# Designing a minibinder for a cyanobacterial SET domain methyltransferase

The target is a SET domain-containing protein-lysine N-methyltransferase from Cyanobacteriota.

Target sequence: MLQVQQTADGKGKRLTTTMPIPRDTAFHLIRQYRPATEKTYTSVQIDIDHSIEEFYLAHLNHSCEPNVIIDTTKLELRAIRDIAPGEDLTFFYPSTEWQMTQPFQCLCGATDCIGTVSGARDLPLNVLGEYFINQHIGAMAMEHLLGAQQLKTPIAV

Starting binder: DDPEIRRMEAYLAEAMREDPAFKEQYERYHRKFQQAWGGAPPEIAREAFRQFLQLMKIPLRAIEAGR

Predicted structure:
Amino acid sequence: MLQVQQTADGKGKRLTTTMPIPRDTAFHLIRQYRPATEKTYTSVQIDIDHSIEEFYLAHLNHSCEPNVIIDTTKLELRAIRDIAPGEDLTFFYPSTEWQMTQPFQCLCGATDCIGTVSGARDLPLNVLGEYFINQHIGAMAMEHLLGAQQLKTPIAV
Amino acid sequence: DDPEIRRMEAYLAEAMREDPAFKEQYERYHRKFQQAWGGAPPEIAREAFRQFLQLMKIPLRAIEAGR
């Protein structure tokens, strides 16, 4: 049972649960969604070249210590630890977003906070490797790696 | 000489023994990596190779369509 609530400061929304969610539970199927015609702050990238809008996904906030993943292959939300009722549901935005149109400064306070949330393109791979990431992010990161050197050694071999 | 690279290579070698389709994918991308980075200075090539190994642990989909 998912609820959209206002944040304590009244300036935003957050997704919460009314029931405990055990670790590894697929607790939400992403079935009622539409294609996003352009990237927005509420759209979620699900493949190399398209994004969706979905009511519950629009209210998942970023955390550098997330409790949820968006699995874009299965189109579901999955808990990655036990979640208590009333707890914010959060995911790691670079696990779906390659390059965000509206980057922001993370205020989570975690020791290993990434600071600026701008998508996976801007993060070192050792940082990305600490998190679940979706297959399209892996594919885009490989394309980025393979393309980064081509201008430096085009005919040296 | 890099313990992290050795650990990742061992992990991927086991995955390749268990999954022939993954082995073929790994070999295809490894050839592309060598074409892109084979001429780079050794310390730079080693860092790029570390990144390549990290990425090969993730199932890759239609990456060739974008290249």

The structures and binding effects below may be plausible, but all are computed rather than measured.

## The middle of helix 3 and its neighbours

Trial 1. Is binding lower or higher after the binder change F52->S?

Prediction: Far lower. F52, in the binder's helix 3, rests against the target's M142, and with serine there the binder has no reliable modelled placement. A small polar side chain probably cannot replace the ring's hydrophobic surface, which may also support the binder's own fold. The starting binder remains the template, the best design so far and the basis for the next change.

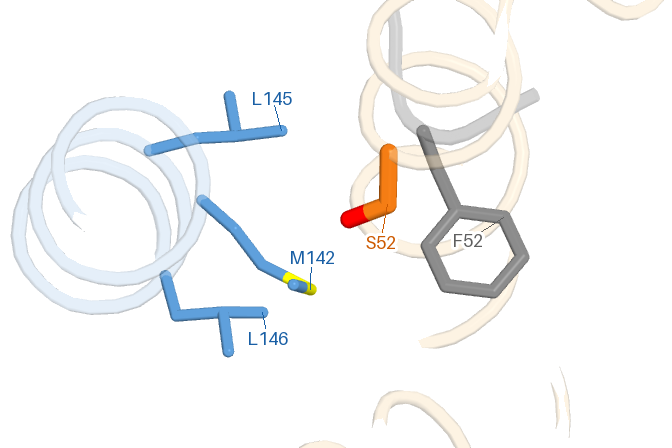
Close-up of F52->S, with the old side chain in gray, the new one in orange and the target's M142, L145 and L146 in blue. The close-ups each come from a single predicted structure, whose polar contacts are dashed; only those that persist from model to model count as bonds in the text.

Trial 2. In which direction does Q51->V shift affinity?

Prediction: Neither; affinity is likely unchanged. The binder settles a little differently, but valine meets the target's L125 and L145 just as glutamine does. These leucines seem content with the carbon atoms of either side chain. The template keeps Q51.

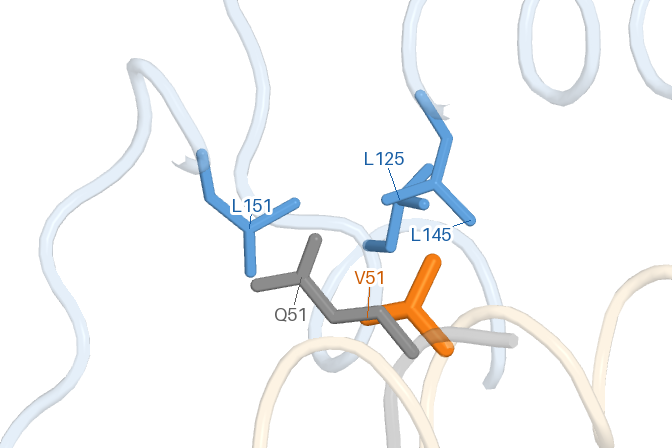
Q51->V beside the target's L125, L145 and L151.

Trial 3. Does a variant with F33->Y and Q54->H outperform the template?

Prediction: No, it underperforms badly. In helix 2, position 33 only grazes the target's L146 with either ring. In helix 3, histidine gives up glutamine's faint contact with the target's L125 and N126. The binder moves, bringing its A36 against the target's Q149. These small differences do not explain so large a drop, and neither change can be blamed alone. Both are discarded.

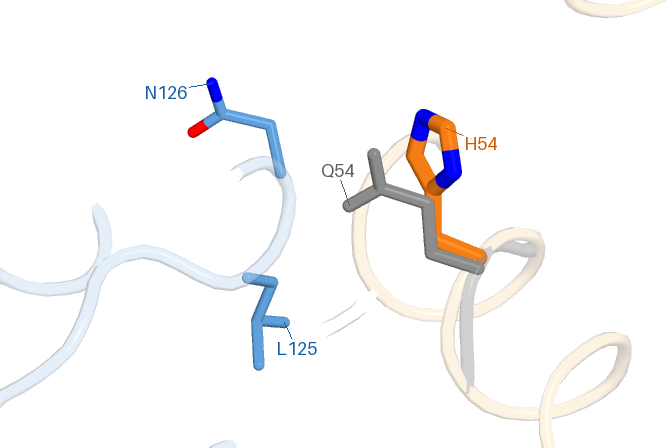
Q54->H near the target's L125 and N126.

Trial 4. Is binding better after I58->M, or not?

Prediction: Better, yes. Isoleucine in helix 3 touches the target's I133, whereas methionine reaches L125 and L128 as the binder repositions. A longer, flexible hydrophobic chain plausibly suits these leucines in this arrangement, though the movement itself may contribute. M58 joins the template.

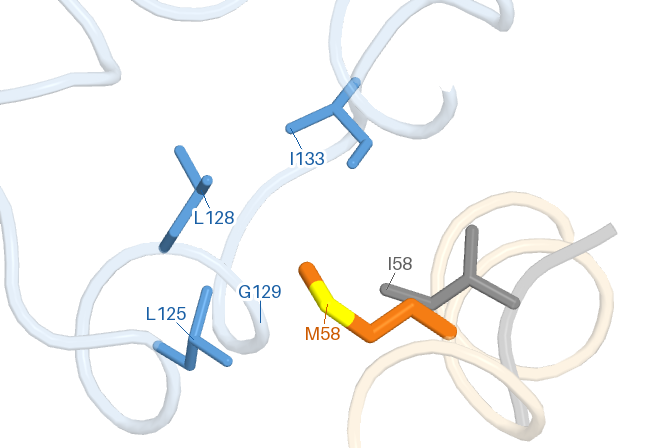
I58->M, with the old binder laid onto the new pose, among the target's L125, L128, G129 and I133.

Trial 5. Does binding rise after Q54->M and R61->S together?

Prediction: Yes, it rises. Q54 now lies against the target's L125, and methionine extends that contact to N126. Further along helix 3, R61 hydrogen-bonds to the backbone of the target's G129, while serine makes no lasting contact. Extra hydrophobic coverage may outweigh the lost bond, but the paired changes share the credit. Both enter the template.

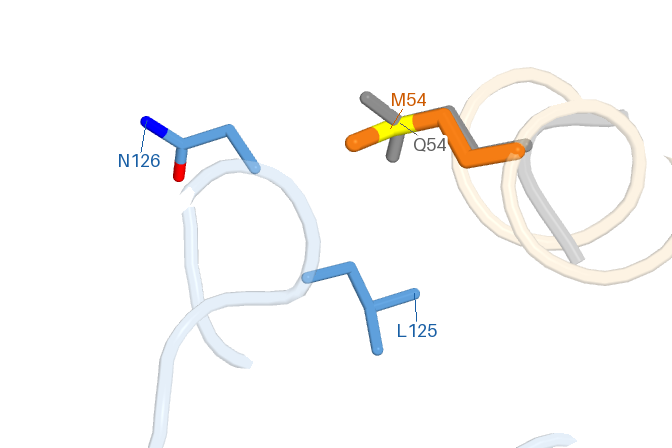
Q54->M alongside the target's L125 and N126.

## The flanks of the interface

Trial 6. Is A36->R a favourable change for binding?

Prediction: No, unfavourable. Alanine and arginine both meet the target's L146 from helix 2. However, the binder's neighbouring W37 loses the target's A148 and Q149, even as its M58 picks up I133. The long, charged side chain may be nudging the tryptophan out of place. The template keeps A36.

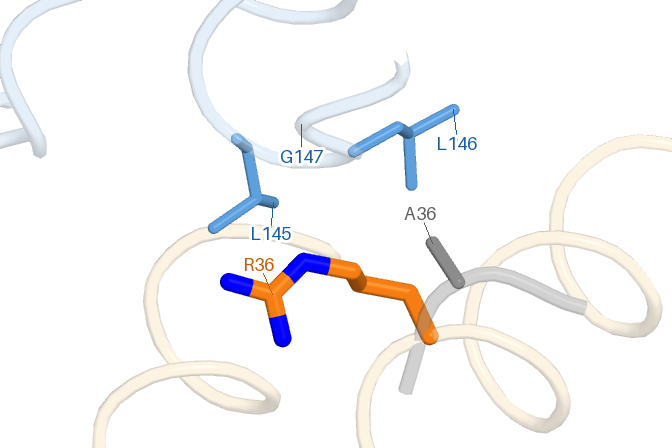
A36->R next to the target's L145, L146 and G147.

Trial 7. Is binding lower or higher after E47->Y?

Prediction: Lower. E47, early in helix 3, has no stable partner on the target, while tyrosine reaches I155 in the target's C-terminal tail. Elsewhere, the salt bridge from the binder's R67 to the target's E130 disappears. Touching a probably mobile tail may be worth little, though the contacts leave the cause of the drop uncertain. E47 stays.

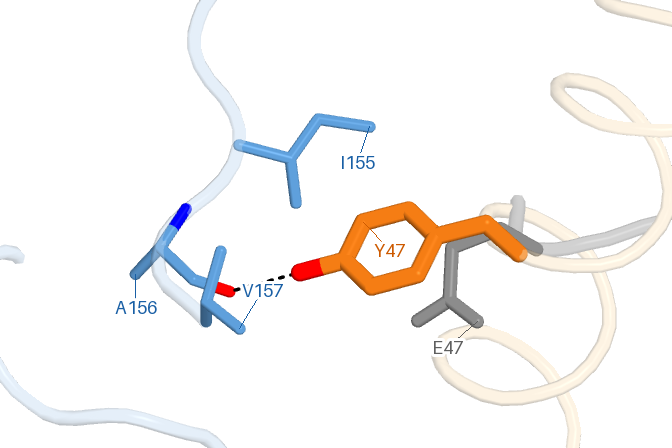
E47->Y by the target's I155, A156 and V157.

## Along helix 3

Trial 8. Which way does P59->I move affinity?

Prediction: Upward; affinity likely rises. Proline makes no consistent contact, but isoleucine settles against the target's G138 and M142. Glycine leaves room on a helix surface for a hydrophobic side chain to fill, and removing proline may also regularize the binder's helix.

The binder realigns too. Its K32 forms a salt bridge with the target's E143, its A62 meets Q135, and its M58 trades L125 for I133. The bridge from binder R67 to target E130 is lost, so that pairing appears dispensable. I59 joins the template.

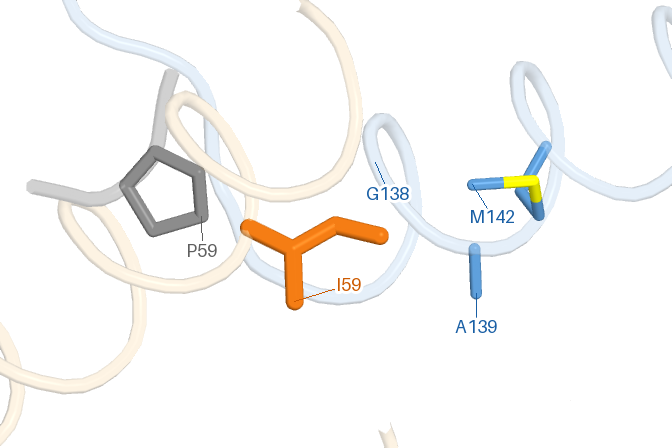
P59->I facing the target's G138, A139 and M142.

Trial 9. Does the Q51->E variant outperform the template?

Prediction: No, they perform alike. Q51 now touches the target's L125 and L145, plus P154, I155 and V157 in the tail, and hydrogen-bonds to the I155 backbone. Glutamate keeps only the leucines. As with valine, holding those seems sufficient, which suggests that the tail adds little. Q51 stays.

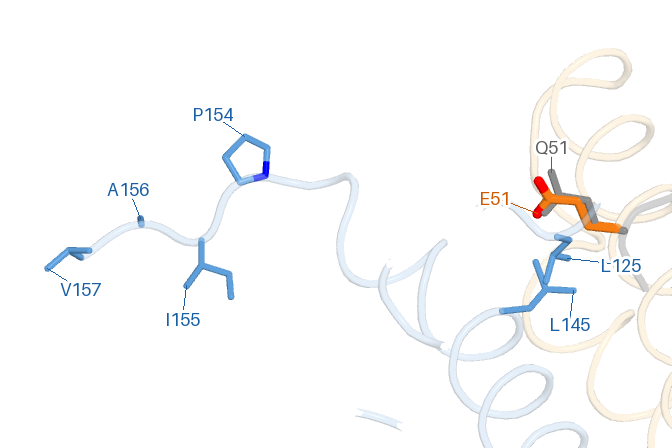
Q51->E with the target's L125, L145 and tail residues P154 to V157.

Trial 10. Is binding better after G66->K, or not?

Prediction: Not better; it is worse. G66, at the end of helix 3, brushes the target's D71, T73 and K74. Lysine keeps only the faint contact with K74 and forms no salt bridge with D71. Placing a positive charge beside the target's lysine is a plausible cost. The template keeps G66.

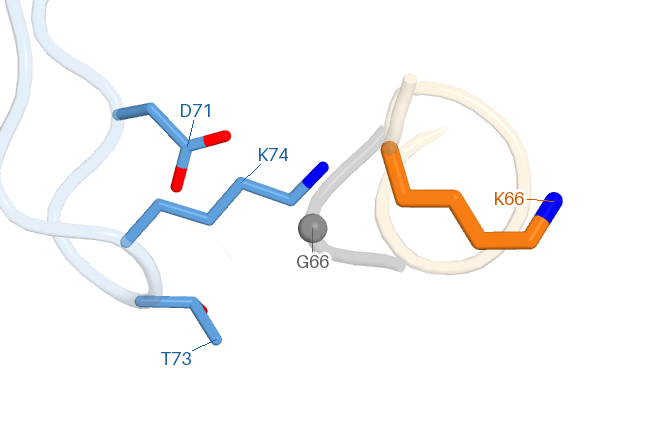
G66->K near the target's D71, T73 and K74.

Trial 11. Does binding rise after I59->V?

Prediction: No, it falls. Valine, one carbon shorter, still covers the target's G138 but no longer reaches M142. Both valine and isoleucine do away with proline, so the earlier gain at this position probably owes something to reaching M142 and not only to a more regular helix. I59 stays.

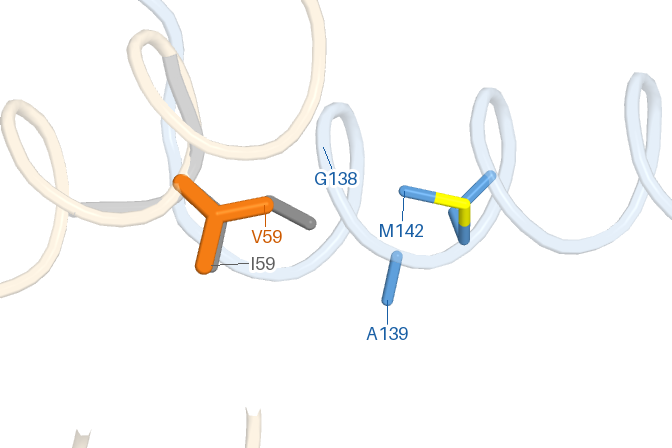
I59->V opposite the target's G138, A139 and M142.

Trial 12. Would L55->V be a favourable change?

Prediction: Neutral, neither favourable nor harmful. L55 sits among the target's L125, A141, M142 and L145, and valine keeps all but L145. The salt bridge between binder K32 and target E143 also goes. A smaller hydrophobic residue seems adequate, perhaps because the binder's W37 and Q51 also cover L145. The template retains L55.

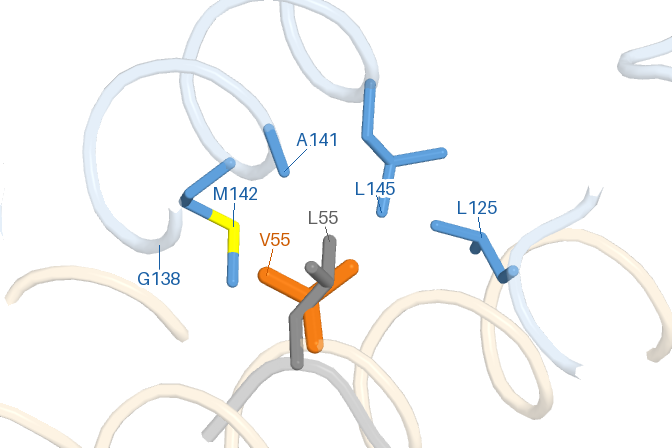
L55->V amid the target's L125, G138, A141, M142 and L145.

## Helix 2 and the ends of helix 3

Trial 13. Is binding lower or higher after A36->S?

Prediction: Neither; it is essentially the same. Serine preserves alanine's contact with the target's L146 and adds a hydrogen bond to its backbone. That bond may merely replace one with water. Taken with the arginine result, this suggests that position 36 suits a small residue, polar or not. A36 stays.

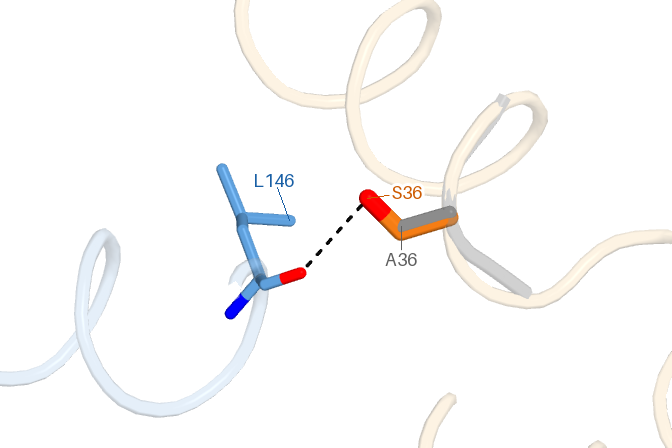
A36->S against the target's L146.

Trial 14. In which direction do Y29->F and M58->S together shift affinity?

Prediction: Downward; affinity likely drops. Either ring at position 29, in helix 2, meets the target's M142. M58 spans the target's L128, G129 and I133, while serine keeps only I133. The binder's W37, I59 and A65 also lose the target's A148, M142 and F132, respectively. Lost bulk at position 58 is a reasonable suspect, but the changes are not tested separately. Neither is kept.

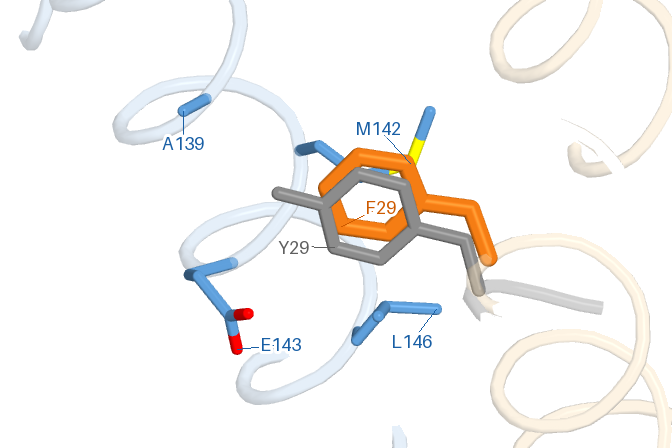
Y29->F with the target's A139, M142, E143 and L146.

Trial 15. Does the A65->T variant outperform the template?

Prediction: No, the two are on a par. Near the end of helix 3, alanine and threonine both lean on the target's F132. This edge of the interface appears to have room for a slightly larger side chain, but the hydroxyl finds no new partner. A65 stays.

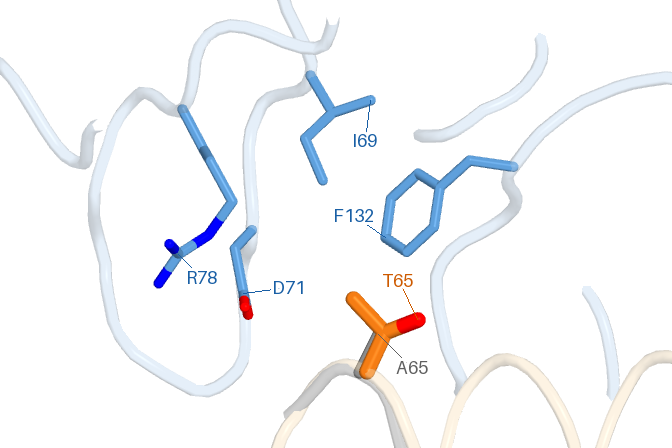
A65->T near the target's I69, D71, R78 and F132.

Trial 16. Is binding better after E47->D, or not?

Prediction: Not better; unchanged. Glutamate now skims the target's P154 and V157, and the shorter aspartate has no persistent contact. Either acid probably faces mostly solvent, another sign that touching the target's tail matters little. The template keeps E47.

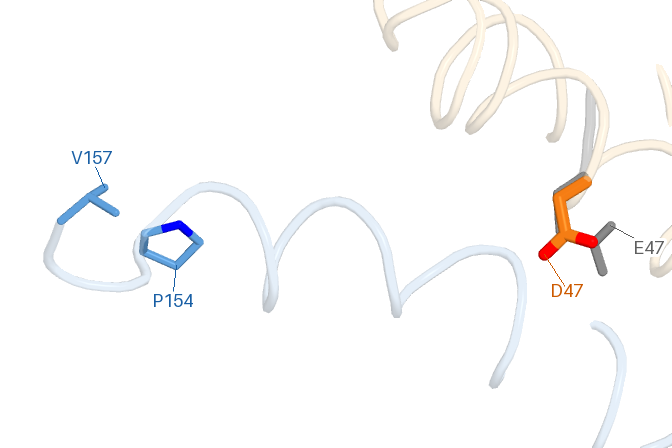
E47->D beside the target's P154 and V157.

## The C-terminal half of helix 3

Trial 17. Does binding rise after A62->F?

Prediction: No, it falls sharply. Alanine touches the target's Q135, and phenylalanine spreads across I133, N134, Q135 and G138. Meanwhile the binder's M58 loses the target's L128 and G129, and its K32 loses the bridge to E143. Despite its wider contact, the ring probably acts as a wedge where the helix needs to lie close. A62 stays.

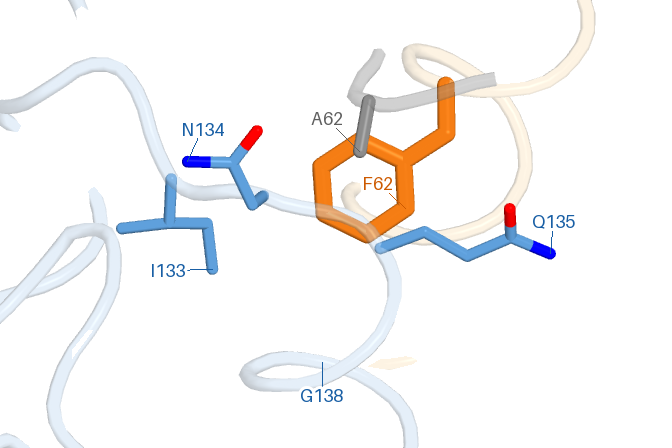
A62->F against the target's I133, N134, Q135 and G138.

Trial 18. Is M58->I a favourable change for binding?

Prediction: It is neutral. Restoring the original isoleucine gives up the target's L128 but keeps G129 and I133. Methionine's earlier advantage thus seems to depend on context: with positions 54, 59 and 61 changed and the binder realigned, either hydrophobic residue serves. The template keeps M58.

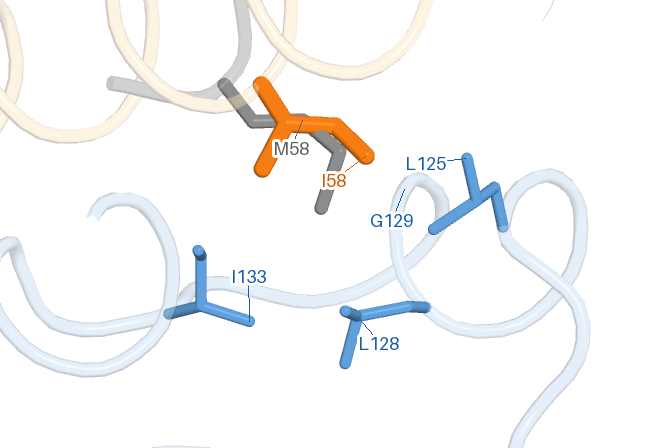
M58->I among the target's L125, L128, G129 and I133.

Trial 19. Is binding lower or higher after G66->N?

Prediction: Neither; it is about the same. Asparagine replaces glycine's light touches on the target's D71, T73 and K74 with firmer contact at T73. A side chain evidently fits here, so lysine's penalty more likely comes from its charge or length than from the loss of glycine. G66 stays.

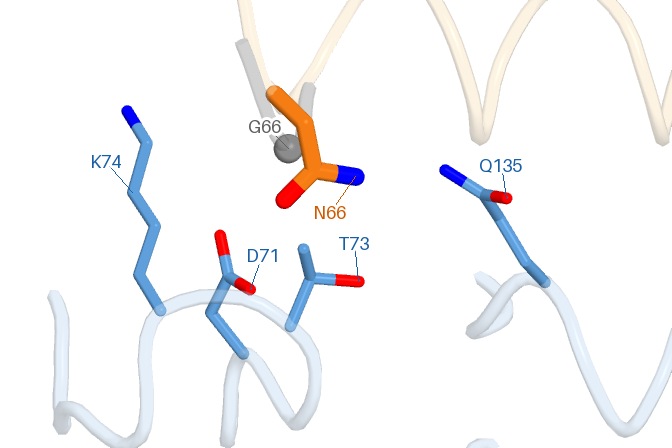
G66->N with the target's D71, T73, K74 and Q135.

## What this target wants from a binder

The best design carries Q54->M, I58->M, P59->I and R61->S. It is predicted to bind far better than the starting binder, and its interface is modelled with confidence.

Final binder: DDPEIRRMEAYLAEAMREDPAFKEQYERYHRKFQQAWGGAPPEIAREAFRQFLMLMKMILSAIEAGR

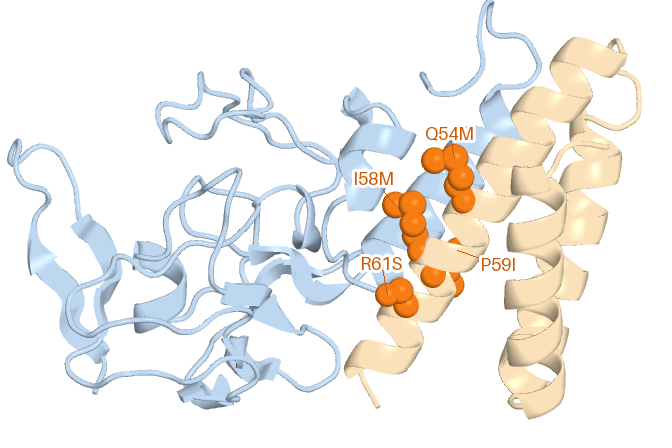
The whole final complex, with the target in pale blue, the binder in pale orange and the side chains that differ from the start as orange spheres.

The predictions favor hydrophobic coverage of the target's helical surface around M142, L145 and L125. The binder's Y29, F52, L55, M56 and I59 gather around M142. Phenylalanine at 52 and isoleucine at 59 fare better than the smaller replacements tried, while 55 accepts leucine or valine. At 58, methionine or isoleucine covers the target's G129 and I133. Methionine at 54 meets L125 and N126, though its predicted benefit is seen only together with S61.

From helix 2, the binder's W37 lies against the target's L145, A148 and Q149 and hydrogen-bonds to the L145 backbone, although no trial tests replacing it. Small residues are favored next door at 36, and at 62, opposite the target's Q135. Positions 51 and 65 tolerate the substitutions tried, 47 accepts either acid, and 66 takes glycine or asparagine.

The predictions argue against serine at 52, proline or valine at 59, arginine at 36, tyrosine at 47, lysine at 66 and especially phenylalanine at 62. They also disfavor the pairs F33->Y with Q54->H and Y29->F with M58->S. Polar bonds and tail contacts at the rim come and go with little modelled effect, so the favored design fills the hydrophobic centre and stays compact where the two proteins lie close.